Scientist: A tryptophan sits on a strand beside a helix in our target, 6-carboxy-5,6,7,8-tetrahydropterin synthase from Actinomycetes.

The target sequence is: MYQAHLTHTFHAAHRLPHLGGKCANLHGHTWTTTVTITTPQLTEDGTIIEFGAFKTRMRTWIDNNLDHAALLGTDDPLTPSLREQGCRVAEFGRAPYGPHPWPTVEAVAELIAYHAQTWLAQAENHADEHGTWYSDTPTRCRITQVTVQETPTNTATWTES

The starting minibinder, 84 residues long, is: MKIEVEEPYGLAKIRWEEDGNKGEVLYDRELKKAFVRTFEVKEGVRYKAKPIVLSEDTVEVRIYRVDKKGNEKLVAKVKVKFSR

How do they meet?

Colleague: That tryptophan is the target's Trp133. The binder's fourth strand runs past it, setting Phe35 and Arg37 against the target helix, while binder Tyr9 lies between the helix and a loop. All structures and binding effects here come from a computer model's assessment of the interface, with nothing measured.

Scientist: What happens with binder Tyr9 to Asp, Leu26 to Arg and Arg37 to Leu?

Colleague: Predicted affinity is far lower, so the starting sequence remains the working design. Originally, Tyr9 nestles among target residues including Tyr97 and Tyr114, Leu26 meets target Gln117, and Arg37 forms a salt bridge with target Glu124. Losing the ring or the bridge could be costly, but the variant cannot be placed reliably, so its contacts are unknown.

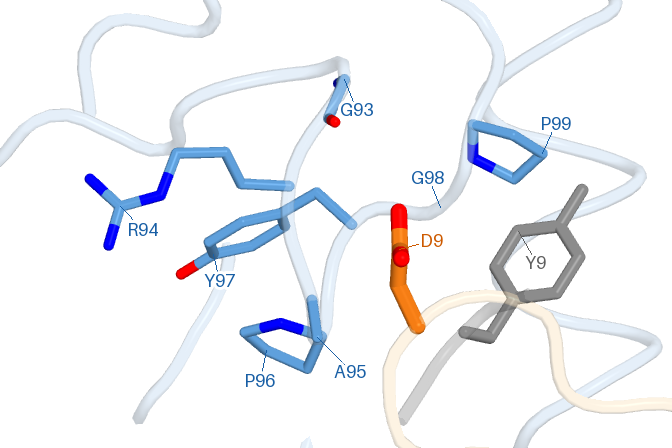
Tyr9 to Asp, laid onto the earlier pose near target Gly93 through Pro99, with the old side chain gray, the new one orange and target residues blue. In every panel, a dashed line is a polar contact in that particular model; the text goes by what most predictions agree on, which may be fewer bonds.

Scientist: And Ala34 to Leu, on the fourth strand?

Colleague: It is predicted to impair binding, and alanine stays. Leucine rests against target Trp133, which alanine only grazes, and binder Ala49 gains a backbone hydrogen bond to that tryptophan. These added contacts do not explain the loss.

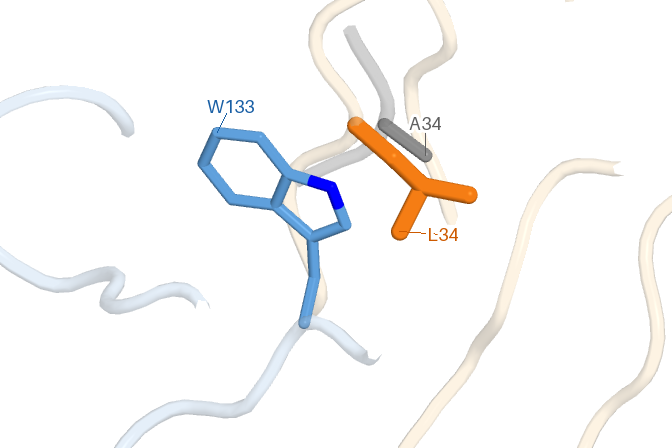
Ala34 to Leu beside target Trp133.

Scientist: What about Pro8 to Lys, on the first strand?

Colleague: That is a predicted gain, and Lys8 enters the working design. Lysine preserves proline's contacts with target Pro99 and Tyr114 and adds a salt bridge to Glu110. Its hydrocarbon stem probably substitutes for the ring while its charged tip reaches the acid.

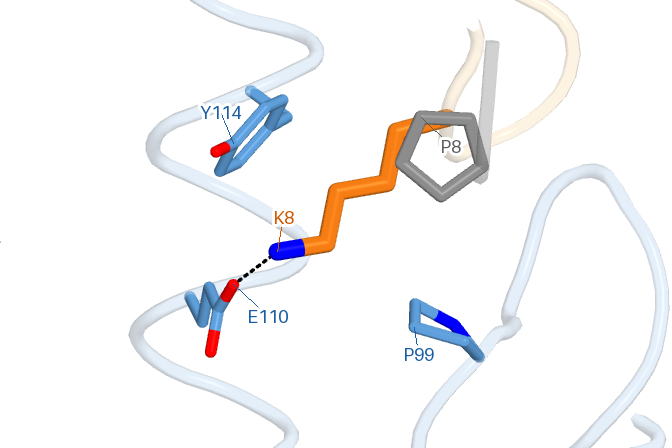
Pro8 to Lys with target Pro99, Glu110 and Tyr114.

Scientist: How does Arg46 to Tyr fare, on the fifth strand?

Colleague: It is predicted to strengthen binding and is carried forward. Arginine's salt bridge with target Asp136 gives way to a ring lying against both Tyr134 and Asp136. This patch seems to suit broad aromatic contact better than a charge pair, which water can compete with.

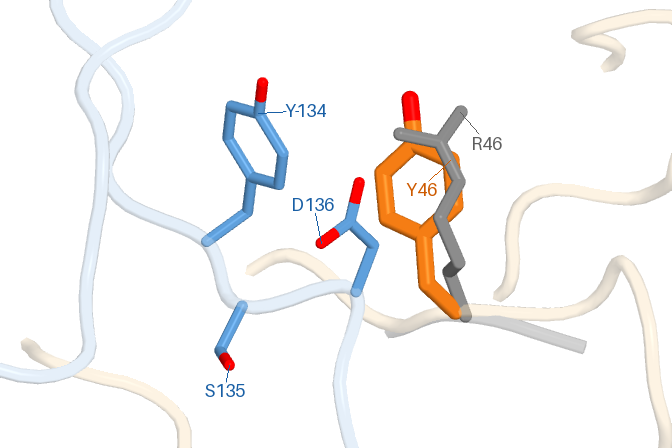
Arg46 to Tyr with target Tyr134, Ser135 and Asp136.

Scientist: Suppose Phe35 to Tyr, Phe39 to Leu and Lys50 to Glu come together?

Colleague: The predicted effect is strongly negative, and none is kept. Tyr35 hydrogen-bonds to target Gln122 but gives up contact with Thr118. Leu39 only brushes target Thr139, and Glu50 target Thr132, where their predecessors sit snugly. The loosened packing may add up, though no single change can be blamed.

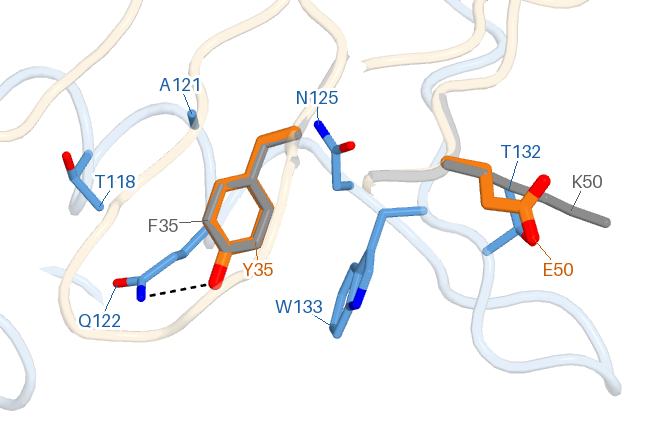
Phe35 to Tyr and Lys50 to Glu with target Thr118, Gln122, Thr132 and Trp133.

Scientist: What does Thr38 to Leu do, on the fourth strand?

Colleague: Predicted affinity is about the same, so threonine stays. Both residues make a backbone hydrogen bond with target Thr139. Leucine also lies along the target loop from Ser135 to Thr137, without evident benefit.

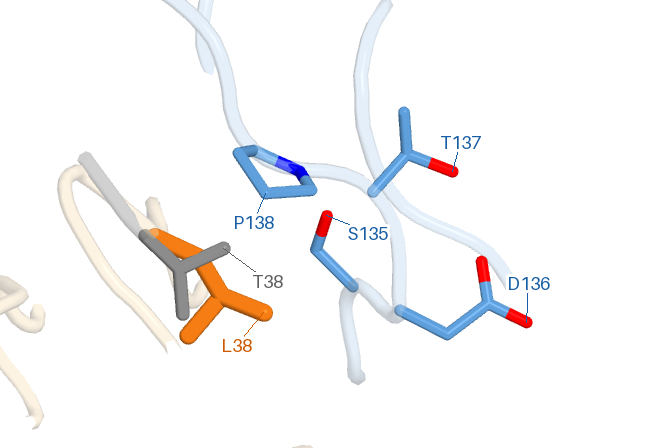
Thr38 to Leu beside target Ser135 through Pro138.

Scientist: And Asp28 to Lys, Lys33 to Met and Arg84 to Gln?

Colleague: Together they are predicted to weaken binding and are set aside. Lys28 adds a hydrogen bond to target Thr118, and Met33 still meets target Trp133. Gln84 removes a like-charge pairing with target Arg94 but loses a backbone bond to Ala95. The bridge from binder Lys8 to target Glu110 also disappears, so the losses may outweigh the additions.

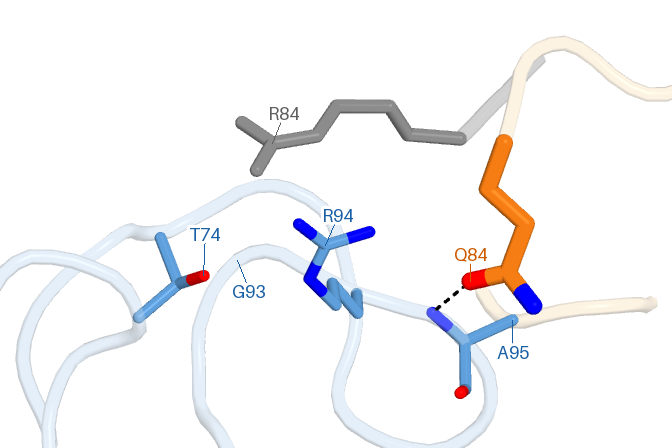
Arg84 to Gln near target Thr74, Gly93, Arg94 and Ala95.

Scientist: What about Lys33 to Gln alone?

Colleague: The predicted effect is neutral, and lysine remains. Either side chain leans on target Trp133, suggesting that this contact does not need a positive charge.

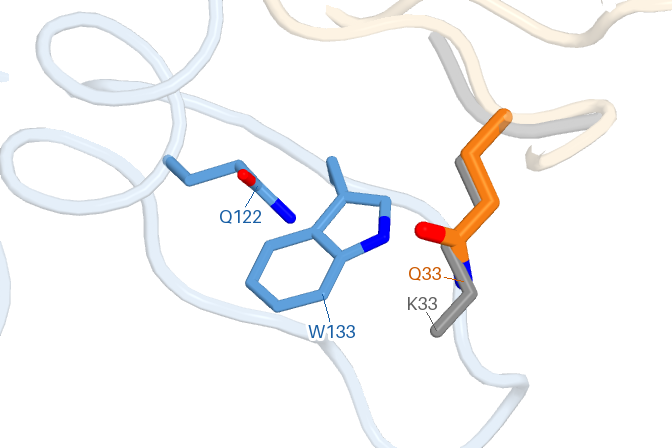
Lys33 to Gln with target Gln122 and Trp133.

Scientist: Further along that strand, Phe35 to His?

Colleague: That gives a predicted loss, so phenylalanine stays. Histidine retains contact with target Ala121, Gln122, Asn125 and Trp133, but both it and binder Asp28 lose touch with target Thr118. A smaller, more polar ring probably fills the space between helix and tryptophan less well.

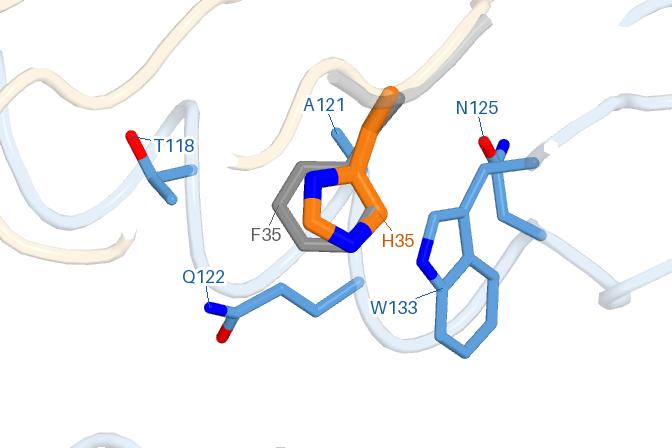
Phe35 to His among target Thr118, Ala121, Gln122, Asn125 and Trp133.

Scientist: And Phe39 to Asn?

Colleague: Predicted affinity is lower, and the variant is dropped. Phenylalanine covers target Thr139, whereas asparagine hardly reaches it, and binder Val41 parts from target Pro138. The large ring may help seat the strand's end against this loop.

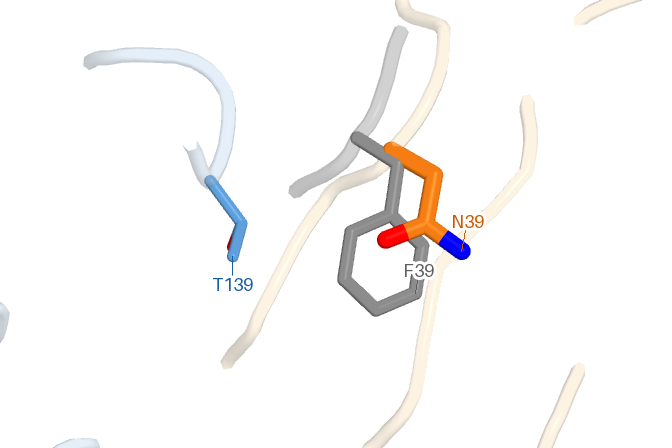
Phe39 to Asn beside target Thr139.

Scientist: What comes of Thr38 to Asn, Phe39 to Tyr and Phe82 to Leu?

Colleague: A large predicted loss, leaving the working design as it is. Asn38 keeps the backbone bond to target Thr139, but Tyr39 only skims Thr139 and Arg140. Binder position 82 has no lasting contact either way. Binder Phe35 and Val36 both lose their hold on target Asn125, suggesting a disturbance along the strand that cannot be traced to one change.

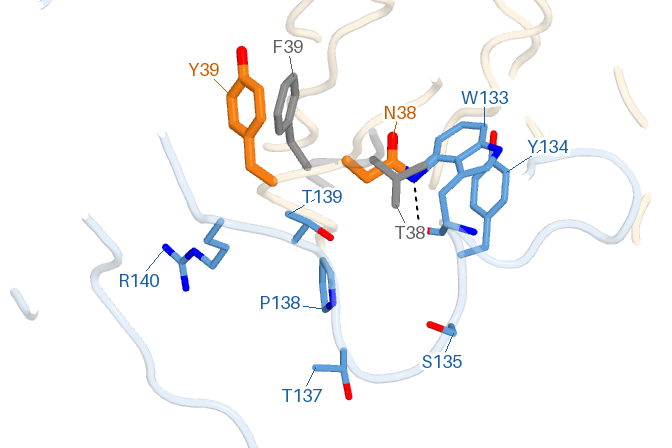
Thr38 to Asn and Phe39 to Tyr near target Trp133 through Ser135 and Thr137 through Arg140.

Scientist: How about Thr38 to Gln?

Colleague: Predicted binding is essentially unchanged, and it is not adopted. The backbone bond to target Thr139 persists, and glutamine adds a hydrogen bond to the backbone of Ser135. Binder Val41 loses contact with target Pro138, perhaps offsetting that.

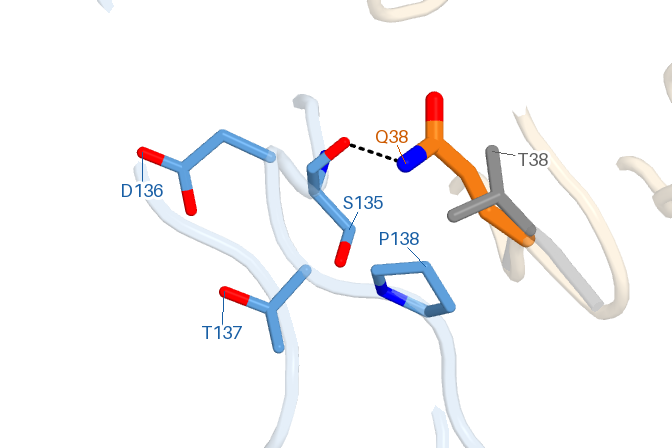
Thr38 to Gln beside target Ser135 through Pro138.

Scientist: And Phe39 to Leu by itself?

Colleague: It is predicted to impair binding, so Phe39 stays. Like asparagine, leucine makes only glancing contact with target Thr139, and binder Val41 again leaves target Pro138. Being hydrophobic is apparently not enough here; the ring's size or shape seems to matter.

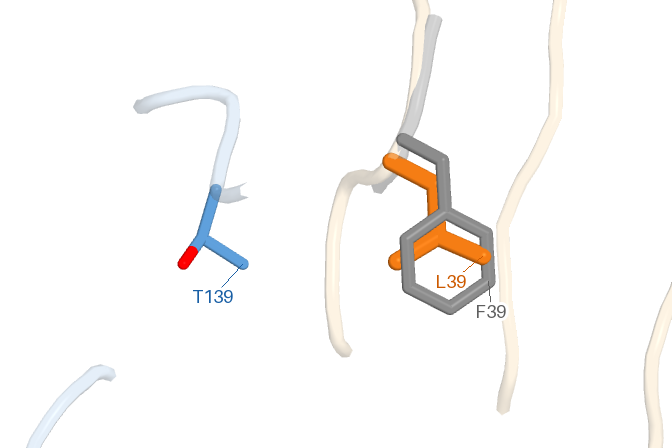
Phe39 to Leu beside target Thr139.

Scientist: What happens with Arg37 to Trp?

Colleague: Predicted affinity is much lower, and arginine is retained. Tryptophan still contacts target Leu120, Ala121 and Thr139, and adds Gln117. However, it loses the salt bridge to target Glu124 and the hydrogen bond to the backbone of Cys141. Bulk apparently cannot replace arginine's charged, hydrogen-donating tip.

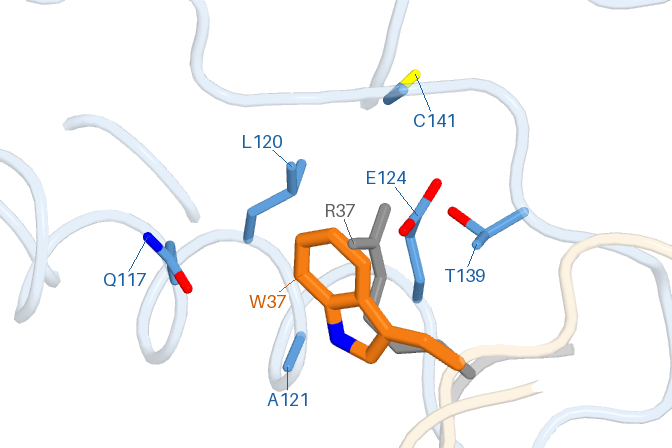
Arg37 to Trp among target Gln117, Leu120, Ala121, Glu124, Thr139 and Cys141.

Scientist: Consider Lys8 to Leu, Leu31 to Glu and Lys50 to Asn.

Colleague: The predicted effect is negative, and none carries forward. Leu8 still touches target Pro99 and Tyr114 but cannot pair with Glu110. Glu31, like leucine, scarcely meets target Gln122, and Asn50 loosens the contact with target Thr132. The missing bridge plausibly contributes, although this variant does not isolate it.

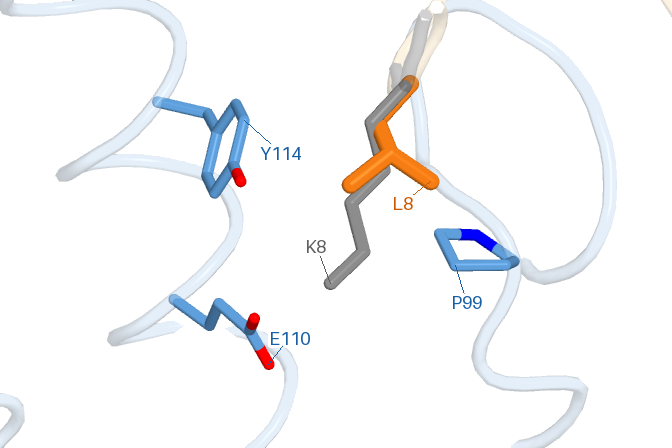
Lys8 to Leu with target Pro99, Glu110 and Tyr114.

Scientist: What about Leu31 to Gln, Thr38 to Leu and Lys77 to Glu?

Colleague: They are predicted to improve binding, and all join the working design. In a binder loop, Gln31 turns a faint contact with target Gln122 into a hydrogen bond, and neighboring Glu30 gains hydrogen bonds to target Trp61 and Asn65. Leu38 adds contact along target Ser135 to Thr137, while position 77 has no stable contact before or after. Since Leu38 alone is neutral, the loop's polar bonds are a plausible explanation, but the credit belongs to the combination.

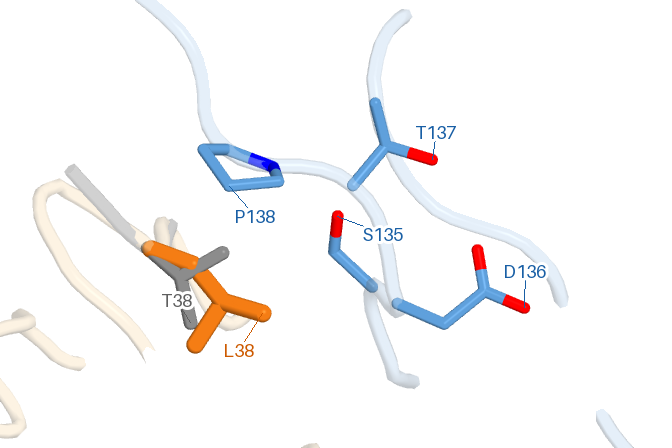
Thr38 to Leu beside target Ser135 through Pro138.

Scientist: And Tyr9 to Phe, Gln31 to Leu and Tyr46 to Arg?

Colleague: That is predicted to weaken binding greatly, and it is discarded. Phe9 keeps the ring contacts and gains a backbone bond to target His115, but lacks the hydroxyl that bonds to Glu110 in the working design. Leu31 gives up the bond to target Gln122, and binder Glu30 loses its bonds too. Arg46 touches target Tyr134 and Asp136 but misses Ser135. Each change may share in the cost.

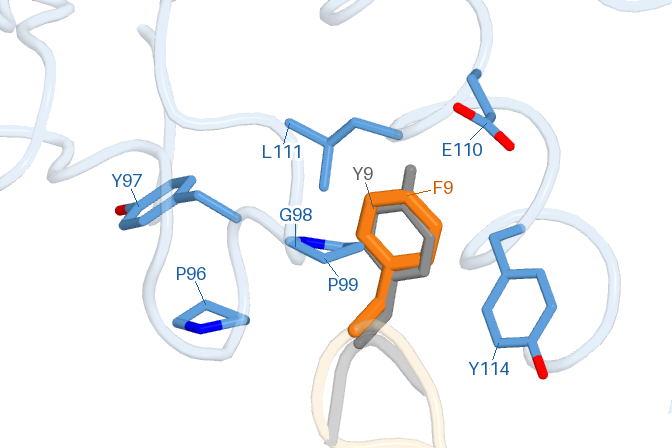
Tyr9 to Phe among target Pro96 through Pro99, Glu110, Leu111 and Tyr114.

Scientist: What does Glu6 to Asp do, on the first strand?

Colleague: Predicted affinity holds about level, and glutamate stays. It only grazes target Tyr114, and the shorter aspartate makes no consistent contact, so there seems little to lose.

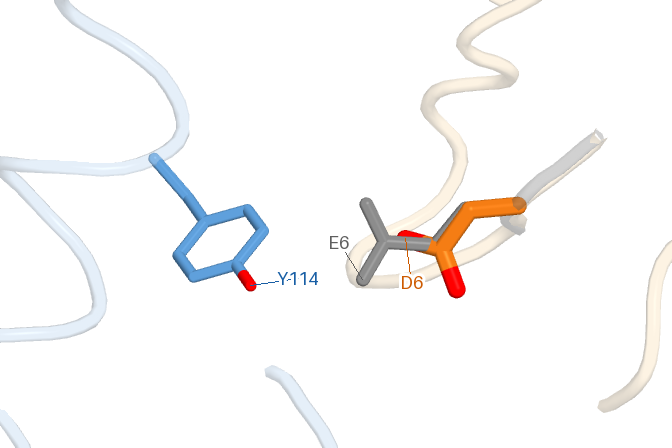
Glu6 to Asp near target Tyr114.

Scientist: Which design comes out best overall?

Colleague: The one carrying Pro8 to Lys, Leu31 to Gln, Thr38 to Leu, Arg46 to Tyr and Lys77 to Glu. Its predicted affinity is far higher than the starting design's, and its interface is modelled with confidence.

Its sequence is: MKIEVEEKYGLAKIRWEEDGNKGEVLYDREQKKAFVRLFEVKEGVYYKAKPIVLSEDTVEVRIYRVDKKGNEKLVAEVKVKFSR

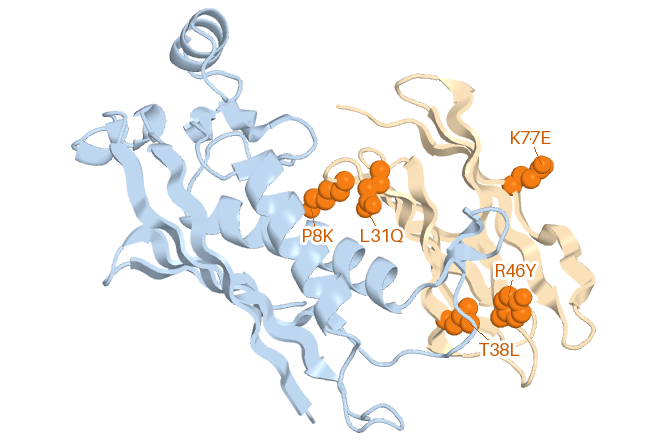
The whole final complex, with the target pale blue, the binder pale orange and side chains that differ from the start as orange spheres.

Scientist: So what does this target want from a binder?

Colleague: The predictions favor a central strand with Phe35 between the target helix and Trp133, a positively charged Arg37 reaching target Glu124 and the backbone of Cys141, and Phe39 over target Thr139. Around it, they favor Lys8 pairing with target Glu110 and an aromatic Tyr46 along target Tyr134 to Asp136. They also favor Tyr9 between the target loop and helix and a hydrogen-bonding Gln31 by target Gln122, though that evidence comes from combined changes.

Binder positions 6, 33 and 38 tolerate the single changes tried. The predictions argue against enlarging Ala34 to leucine, shrinking the rings at 35 and 39, or trading the charge of Arg37 for bulk, even when the replacement touches more of the target.